The surface covered by the binder was a largely hydrophobic stretch of a nucleoid-associated protein from Naegleria, made up of leucine, methionine and aromatic side chains on several helices and bordered by loops near both ends of the chain. The binder was a 72-residue minibinder with two helices joined by a loop. All structures and binding outcomes described here came from computation, not measurement.

Target sequence: MFNPGNLSKYLHLFQTSRMGKIGEKLTALRGHGEAGGLVRVTMTGLGKIEKLELDDKLSGKSLETIEDLVVSACNLAKDDLERQTTEEMMKLRSDPELLALFSQMFKKPGENY

Starting binder sequence: SEEERRAEIRERMELLQEAMQNAQINIIALQALAKVSPDPEEKRELQELARRAREKKARFRRMYRRAEALLQ

Predicted complex (target, then binder):
């Protein structure tokens, strides 16, 4: 069970611990996707699309073609972001302090929220 | 005053949004760690921690929606 007093403690622990540094790294990541040389997508580390760039040559394409290219570019940006996220977490998996922090934060749900 | 009460509710909503983002970061990190873990027991433990992080995010979201309703 989570109560309002634990919200402040949760935020403080996150901001002042190694979890805050991990959060900074992950949110700084950018996933990039490109389709057909005509559509480019940039995705933030939390999975939001930050930028969509459409080339002027798309003006001659059908809406279906444009839609397909945008979907493809978005999926490629997501794949790129996932690859970068995995690489960052692989660097941290051998850190015993990190695993201990996760265990402290989440293994006792009835005592903390 | 009513203005002070509404300001407190809005501040709580901002804190809840930050808490939800933090929980989402934890979900992403835990799922990625589980994916690269070579040990099946460690993998299951990390997946369970990710599930708990998702539950915590959902509770923050419900608290956010309740606070939002008080401003209607």
């Amino acid at each position: 069970m989570f109560n309002p007093g634990n919200l402040s403690k949760y935020l403080h622990l996150f901001q002042t611990s190694r979890m805050g540094k991990i959060g900074e790294k992950l949110t700084a990541l950018r996933g990039h996707g490109e389709a057909g040389g005509l559509v480019r997508v940039t995705m933030t580390g939390l999975g939001k699309i930050e930028k969509l760039e459409l080339d002027d040559k798309l003006s001659g394409k059908s809406l279906e073609t444009i839609e397909d290219l945008v979907v493809s570019a978005c999926n490629l940006a997501k794949d790129d972001l996932e690859r970068q996220t995995t690489e960052e977490m692989m660097k941290l998996r051998s850190d015993p302090e990190l695993l201990a922090l996760f265990s402290q934060m989440f293994k006792k749900p009835g005592e903390n929220y | 005053s009513e203005e002070e009460r509404r300001a407190e509710i809005r501040e709580r909503m901002e804190l809840l949004q930050e808490a939800m983002q933090n929980a989402q970061i934890n979900i992403i990190a835990l799922q990625a760690l589980a994916k690269v873990s070579p040990d099946p027991e460690e993998k299951r433990e990390l997946q369970e921690l990710a599930r708990r992080a998702r539950e915590k995010k959902a509770r923050f979201r419900r608290m956010y929606r309740r606070a939002e309703a008080l401003l209607q």

In the starting model, the binder's first helix ran from target Leu7, Tyr10 and Leu11 to target Met89 and Met90. Its second helix returned past target Leu99, Phe102 and Phe106 to reach Phe2.

As long as Ile28→His and Glu45→Asp were included, the binder was predicted to underperform the starting design. Binder Ile28, on the first helix, had rested against target Leu46, while Glu45 on the second had no lasting partner. The variant could not be placed reliably on the target. A polar ring may have suited the leucine poorly, or aspartate may have weakened the helix.

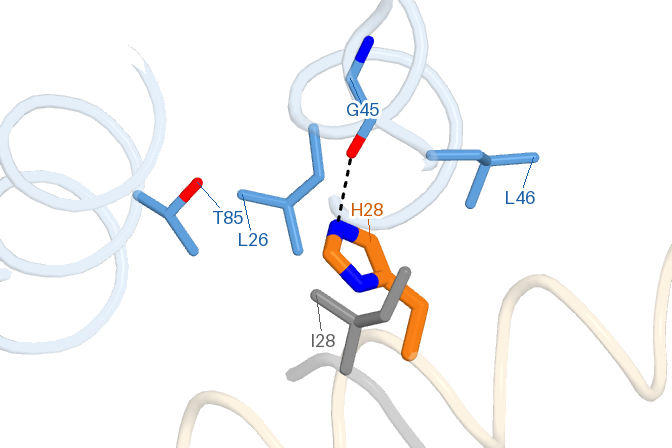
Ile28→His near target Leu26, Gly45, Leu46 and Thr85, with the old side chain gray, the new one orange and target residues blue. Only one of the repeated predictions is pictured each time, with dashes for its possible hydrogen bonds; only those that persist from model to model count as bonds in the text.

Grafting Ala29→Leu and Glu55→Asp onto the starting design left its predicted grip about the same. Binder Ala29 had touched only target Met89, whereas leucine also reached target Ile22, Leu26 and Phe102. Position 55 stayed out of the interface. Binder Ile25 lost target Leu46, which may have offset the added packing, and neither edit was kept.

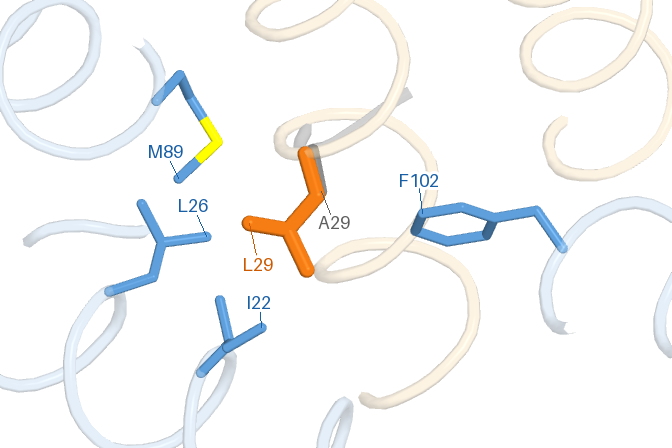
Ala29→Leu among target Ile22, Leu26, Met89 and Phe102.

Judged against the starting design, Leu30→His and Glu55→Gln conferred no clear change in predicted binding. Binder Leu30 had met target Phe102 and Phe106; histidine retained only Phe102, and Gln55 found no partner. Binder Ile25 and Leu49 also lost some packing. The thinner contacts did not explain the level result, and the edits were set aside.

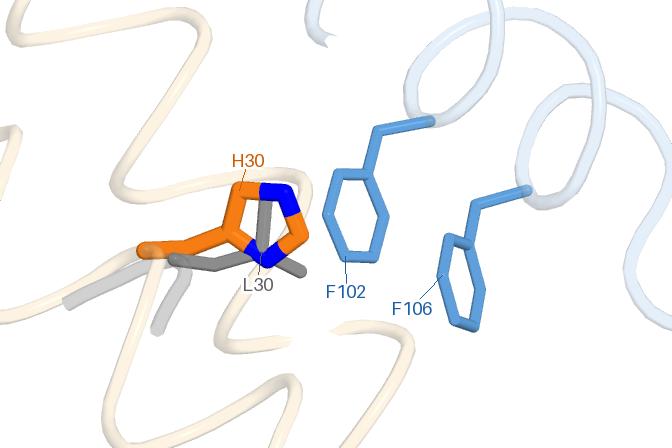
Leu30→His beside target Phe102 and Phe106.

With Asn22→His and Lys56→Met, the binder was predicted to grip the target about the same. Binder His22 kept target Tyr10 and Phe14 and added Leu11. On the second helix, Met56 kept target Tyr10 and Phe106 but exchanged Tyr113 for Phe2. Methionine plausibly stood in for the hydrocarbon stem of lysine against these rings. The starting design remained the best design so far.

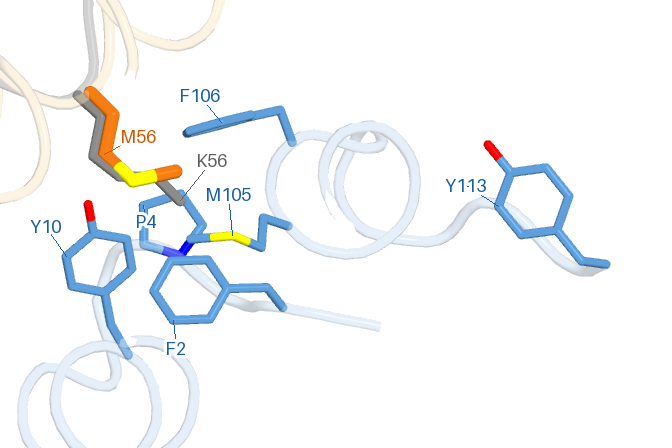
Lys56→Met with target Phe2, Tyr10, Phe106 and Tyr113.

As long as it carried Ala53→Pro and Phe60→Met, the binder was expected to fall behind the starting design. Binder Ala53 had sat against target Phe106, and Phe60 against target Phe2, Leu7 and Tyr10. No dependable bound arrangement emerged. Proline lacks the backbone hydrogen that a helix needs and may have distorted the second helix, though losing the aromatic ring could also have mattered.

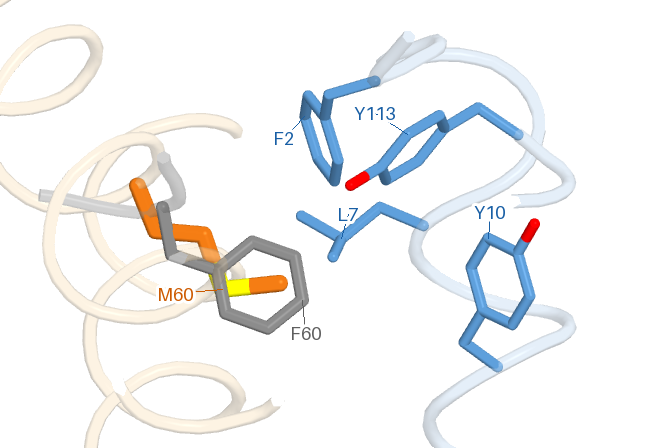
Phe60→Met near target Phe2, Leu7, Tyr10 and Tyr113.

Grafting Asn22→Phe and Ala53→Val onto the starting design loosened its predicted grip. Binder Asn22 had lain against target Tyr10 and Phe14, and Ala53 against target Phe106, but the new complex was too uncertain to read. Valine branches close to the backbone and favors helices less than alanine does. Either that or crowding by the larger side chains could have been responsible.

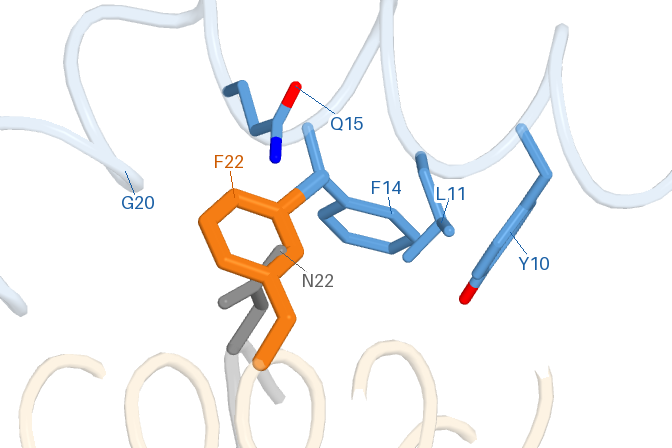
Asn22→Phe beside target Tyr10, Leu11, Phe14 and Gln15.

Judged against the starting design, Ala32→Leu and Leu46→Ile conferred diminished predicted binding. Binder Ala32 had touched target Met89, and binder Leu46 had touched target Leu99. The variant had no trustworthy placement from which to read contacts. Both edits preserved hydrophobic character, so size or shape was the likelier difficulty.

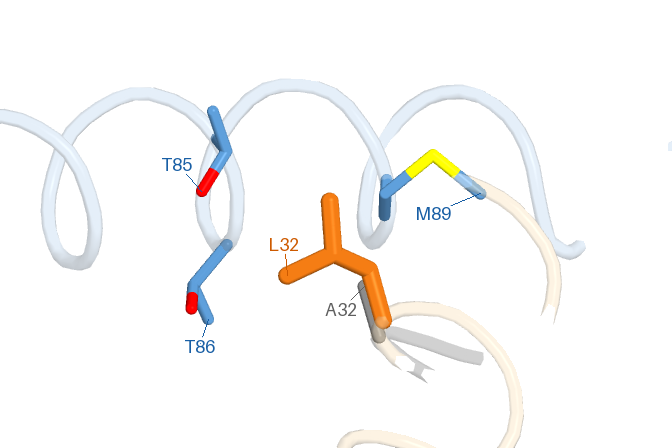
Ala32→Leu near target Thr85, Thr86 and Met89.

With Asn22→Ile and Lys56→Gly, the binder's modelled grip was about the same as at the start. Binder Ile22 retained target Tyr10 and Phe14 and added Leu11. Gly56 gave up the lysine's contacts with target Tyr10, Phe106 and Tyr113, and binder Ile25 lost target Phe14. Gains and losses may have cancelled, and the edits were not carried forward.

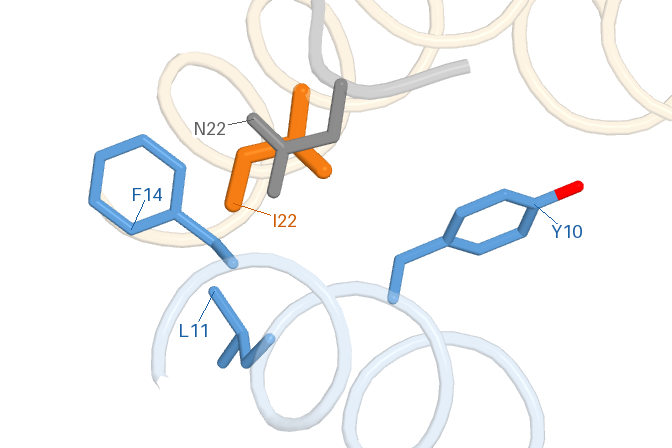
Asn22→Ile with target Tyr10, Leu11 and Phe14.

As long as Asn22→Met and Leu33→His were present, the binder was predicted to underperform the starting design. Binder Leu33 had nestled among target Met89, Arg93 and Phe102, where polar histidine may have fitted badly. The bound position was unresolved, however, and an effect of binder Met22 near target Tyr10 and Phe14 could not be excluded.

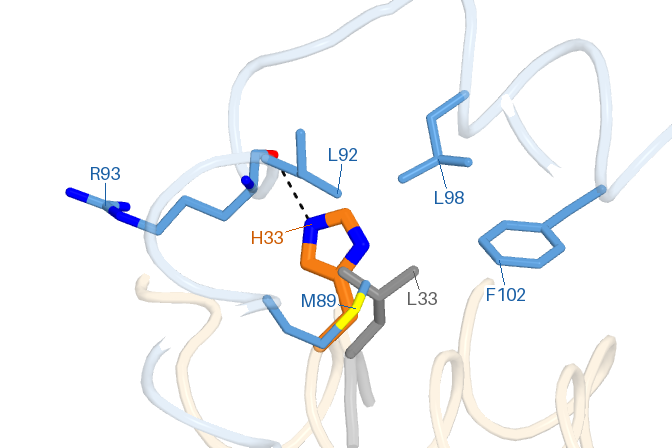
Leu33→His among target Met89, Leu92, Arg93 and Phe102.

Grafting Leu15→Met and Leu49→Phe onto the starting design greatly improved its predicted grip. On the first helix, Leu15 had touched only target Leu11, and flexible methionine also reached Leu7. On the second, Phe49 retained target Phe102 and Phe106 and extended to Ser103 and Lys107. Broader packing, including a ring against the target's phenylalanines, probably outweighed binder Ile25 losing target Leu46, although neither edit was tested alone. This variant became the best design so far.

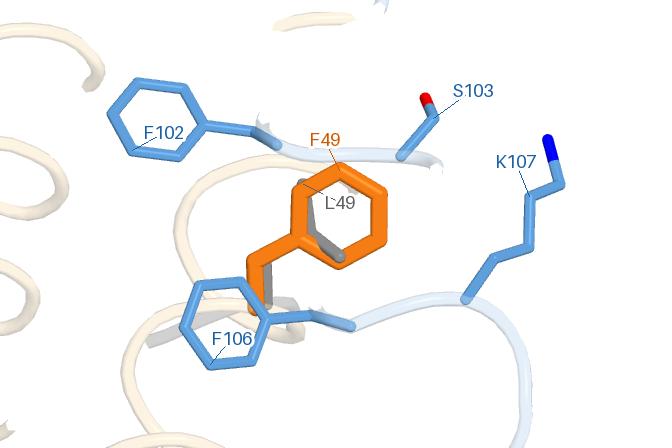
Leu49→Phe beside target Phe102, Ser103, Phe106 and Lys107.

Judged against the best design so far, Asn26→Ser and Leu46→Tyr conferred improved predicted binding. Binder Ser26 kept target Phe106 but gave up the asparagine's hydrogen bond to target Tyr10 and its contact with Phe14. Binder Tyr46 settled against target Leu99, which leucine had by then only grazed. Nearby, binder Glu42 gained a hydrogen bond to target Ser94, while binder Glu45 and Arg52 lost polar links to target Lys107. Fuller packing around Leu99 may have tipped this mixed balance. Both edits were kept.

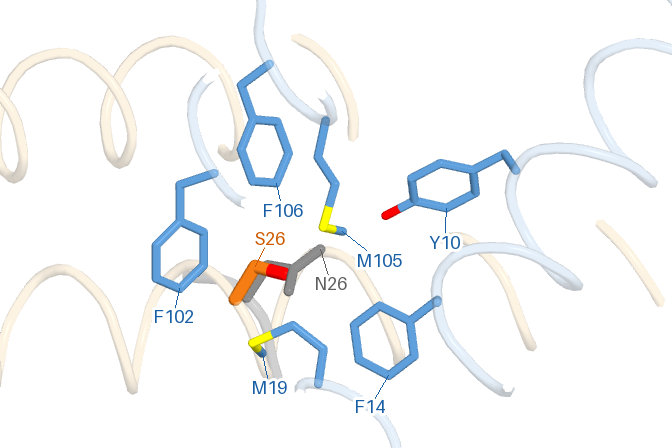
Asn26→Ser near target Tyr10, Phe14, Phe102 and Phe106.

With Leu30→Phe and Phe49→Thr, the binder was predicted to grip far worse than the best design so far. Binder Phe30 touched target Phe102 and Phe106, as leucine had. Binder Phe49 had covered target Leu99, Phe102 and Ser103 in this background, but threonine reached only Phe106, and binder Arg52 lost its packing on target Phe106 and Lys108. A short polar residue probably left this patch poorly covered, though crowding at position 30 was also possible.

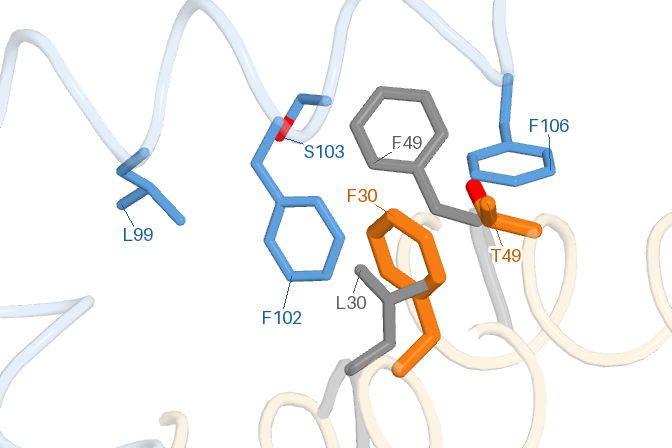
Leu30→Phe and Phe49→Thr with target Leu99, Phe102, Ser103 and Phe106.

As long as Met15→Leu and Phe49→Leu were included, the binder was expected to track the best design so far closely. Binder Leu15 kept target Leu11 but lost Leu7 and Ser8, and binder Leu49 kept target Phe102 but lost Leu99 and Ser103. The contacts did not explain why undoing a previously large gain cost so little. Binder Ser26 and Tyr46 may have made the earlier pair less necessary. Met15 and Phe49 stayed in the design.

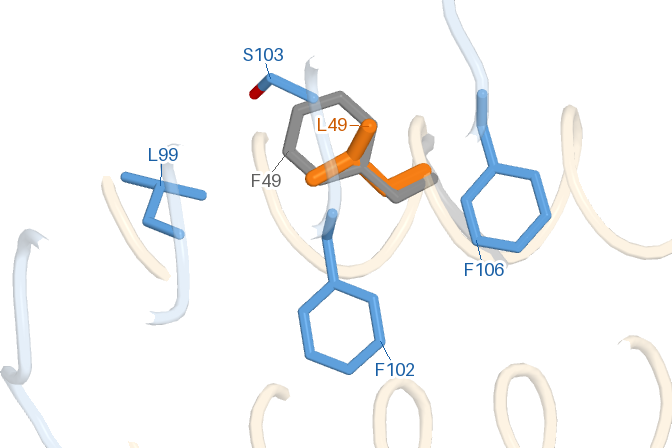
Phe49→Leu beside target Leu99, Phe102, Ser103 and Phe106.

Grafting Arg12→Tyr and Met63→Asn onto the best design so far improved its computed grip. Binder Arg12 had only brushed target Leu7. Tyrosine lay against target Phe2, Pro4, Leu7 and Tyr113 and hydrogen-bonded to the Tyr113 backbone. From the second helix, Asn63 bonded to that backbone too, while keeping methionine's contact with target Phe2. Together they appeared to bridge the two ends of the target chain, and both were carried forward.

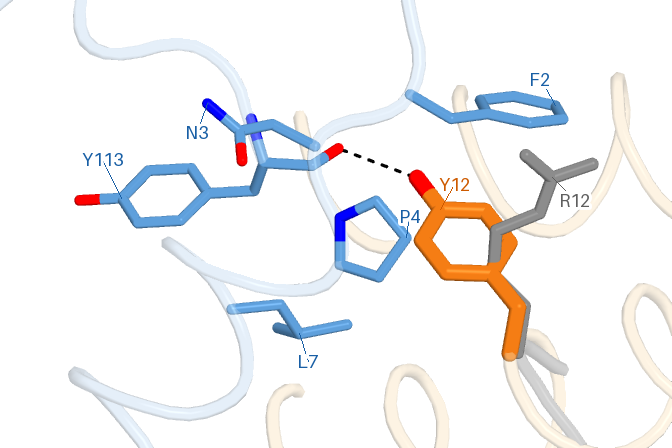
Arg12→Tyr among target Phe2, Pro4, Leu7 and Tyr113.

Judged against the best design so far, Ala23→Phe and Ala32→Ser conferred weaker predicted binding. The backbone of binder Ala23 had hydrogen-bonded to target Tyr10; phenylalanine replaced that bond with packing on Tyr10 and Phe106. Binder Ser32 still touched target Met89, but binder Tyr12 lost target Pro4 and binder Tyr46 lost target Phe102. The bulky ring may have shifted the fit, or serine may have suited methionine less well.

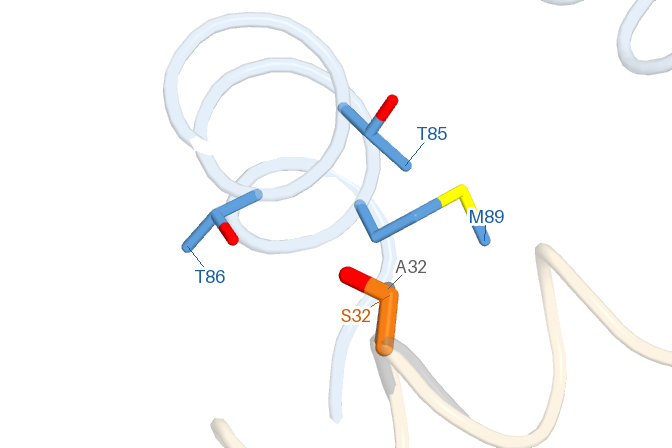
Ala32→Ser near target Thr85, Thr86 and Met89.

With Ala23→Pro and Ala32→Leu, the binder's predicted grip was far worse than that of the best design so far. Binder Pro23 lost the hydrogen bond to target Tyr10 and scarcely reached it, while Leu32 added target Thr85 to Met89. Binder Ile25 moved from target Phe14 and Thr27 to target Leu46. Proline in the middle of the first helix was a plausible cause, but Leu32 had also appeared in an earlier losing variant.

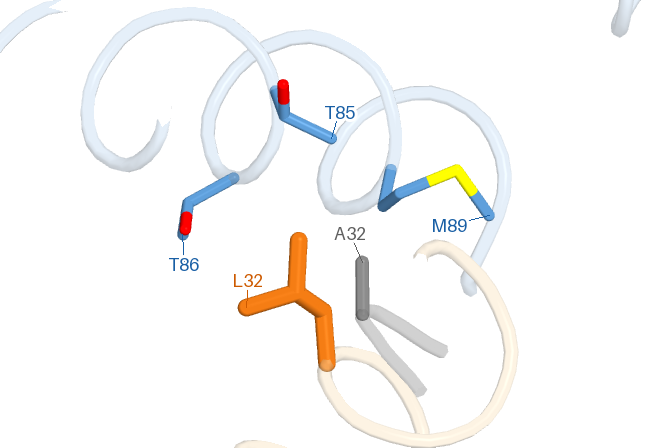
Ala32→Leu beside target Thr85, Thr86 and Met89.

As long as it carried Pro38→Gly and Glu42→Ala, the binder was predicted to stay level with the best design so far. Pro38, in the binder's loop, had skimmed target Arg93 and Ser94. Binder Glu42 had hydrogen-bonded to target Ser94 and touched Leu99. Neither replacement held a steady contact, which suggested that these interactions contributed little. The edits were not kept.

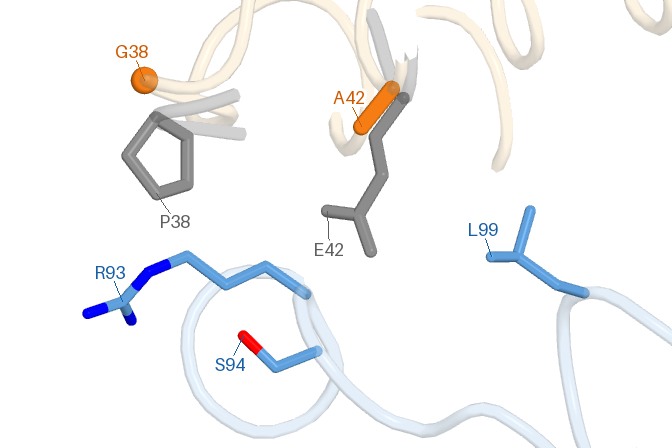
Glu42→Ala and Pro38→Gly near target Arg93, Ser94 and Leu99.

Grafting Tyr12→Ser and Leu16→Val onto the best design so far loosened its modelled grip. Binder Ser12 retained only target Phe2 from tyrosine's partners, and Val16 touched target Phe2 in place of Leu7. Hydrogen bonds to target Tyr113 were lost from binder positions 12, 56 and 63. The shorter side chains probably could not support the cluster around the target's chain ends.

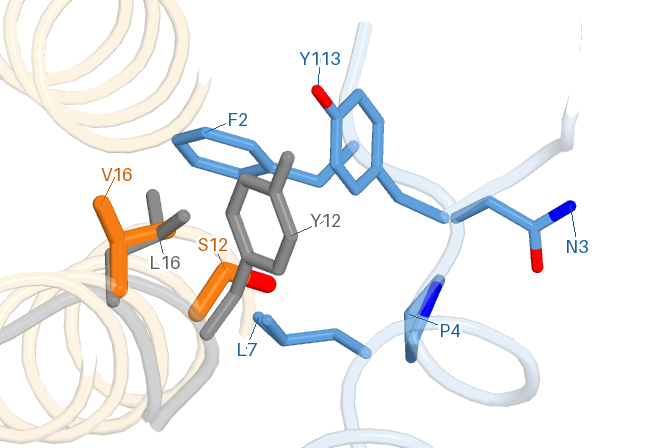
Tyr12→Ser and Leu16→Val with target Phe2, Pro4, Leu7 and Tyr113.

Judged against the best design so far, Met15→Thr and Ala32→Gln conferred diminished predicted binding. Binder Thr15 kept target Leu7 but lost Ser8 and Leu11. Binder Gln32 kept target Met89, added Thr85 and hydrogen-bonded to Thr86, while binder Ala29 lost Met89. Losing target Leu11, which both leucine and methionine had reached, may have mattered, as may the extra bulk at position 32.

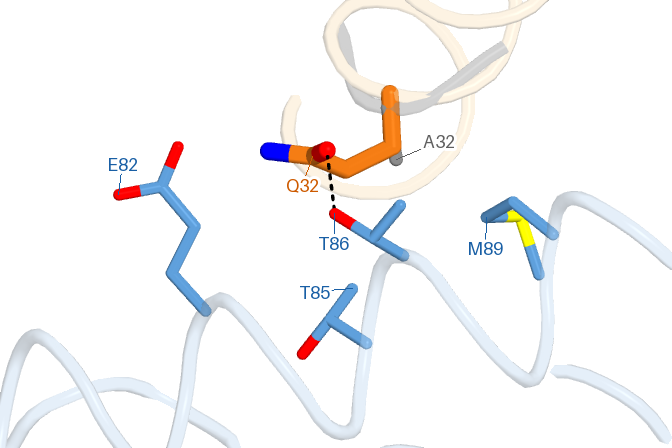
Ala32→Gln near target Glu82, Thr85, Thr86 and Met89.

The best design overall carried Arg12→Tyr, Leu15→Met, Asn26→Ser, Leu46→Tyr, Leu49→Phe and Met63→Asn. It was predicted to bind far better than the starting design, and its interface was modelled with confidence.

Final binder sequence: SEEERRAEIREYMEMLQEAMQNAQISIIALQALAKVSPDPEEKREYQEFARRAREKKARFRRNYRRAEALLQ

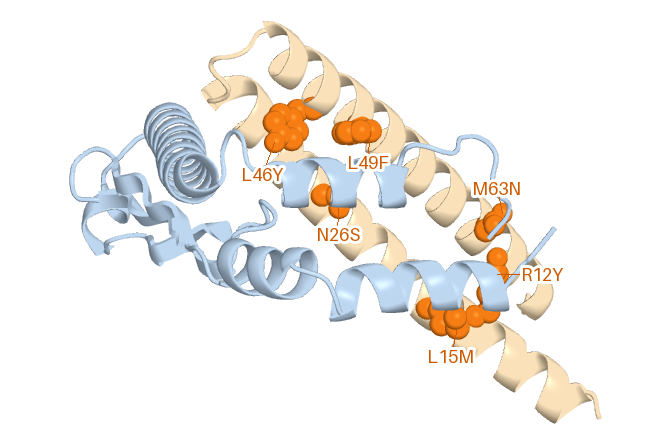
The whole final complex, with the target pale blue, the binder pale orange and side chains that differ from the start as orange spheres.

The predictions favored broad hydrophobic coverage at both ends of the interface. Around target Phe2, Leu7, Leu11 and Tyr113, that meant binder Tyr12, offering both a ring and a hydrogen bond, together with Asn63, methionine or leucine at 15, and the retained Leu16 and Phe60. Along target Leu99, Phe102 and Phe106, it meant binder Tyr46 paired with a small Ser26, and phenylalanine or leucine at 49. Binder Ile28 against target Leu46 and binder Leu33 against target Met89 appeared best left nonpolar.

The predictions also favored keeping alanine at binder positions 23, 32 and 53, facing target Tyr10, Met89 and Phe106, since every variant that replaced one fared worse. They disfavored variants with proline inside a helix, histidine at 28 or 33, or short polar residues at 12, 15 or 49, while tolerating the changes tried at 38, 42, 55 and 56. Because edits always came in pairs, each preference for a single position remained an inference.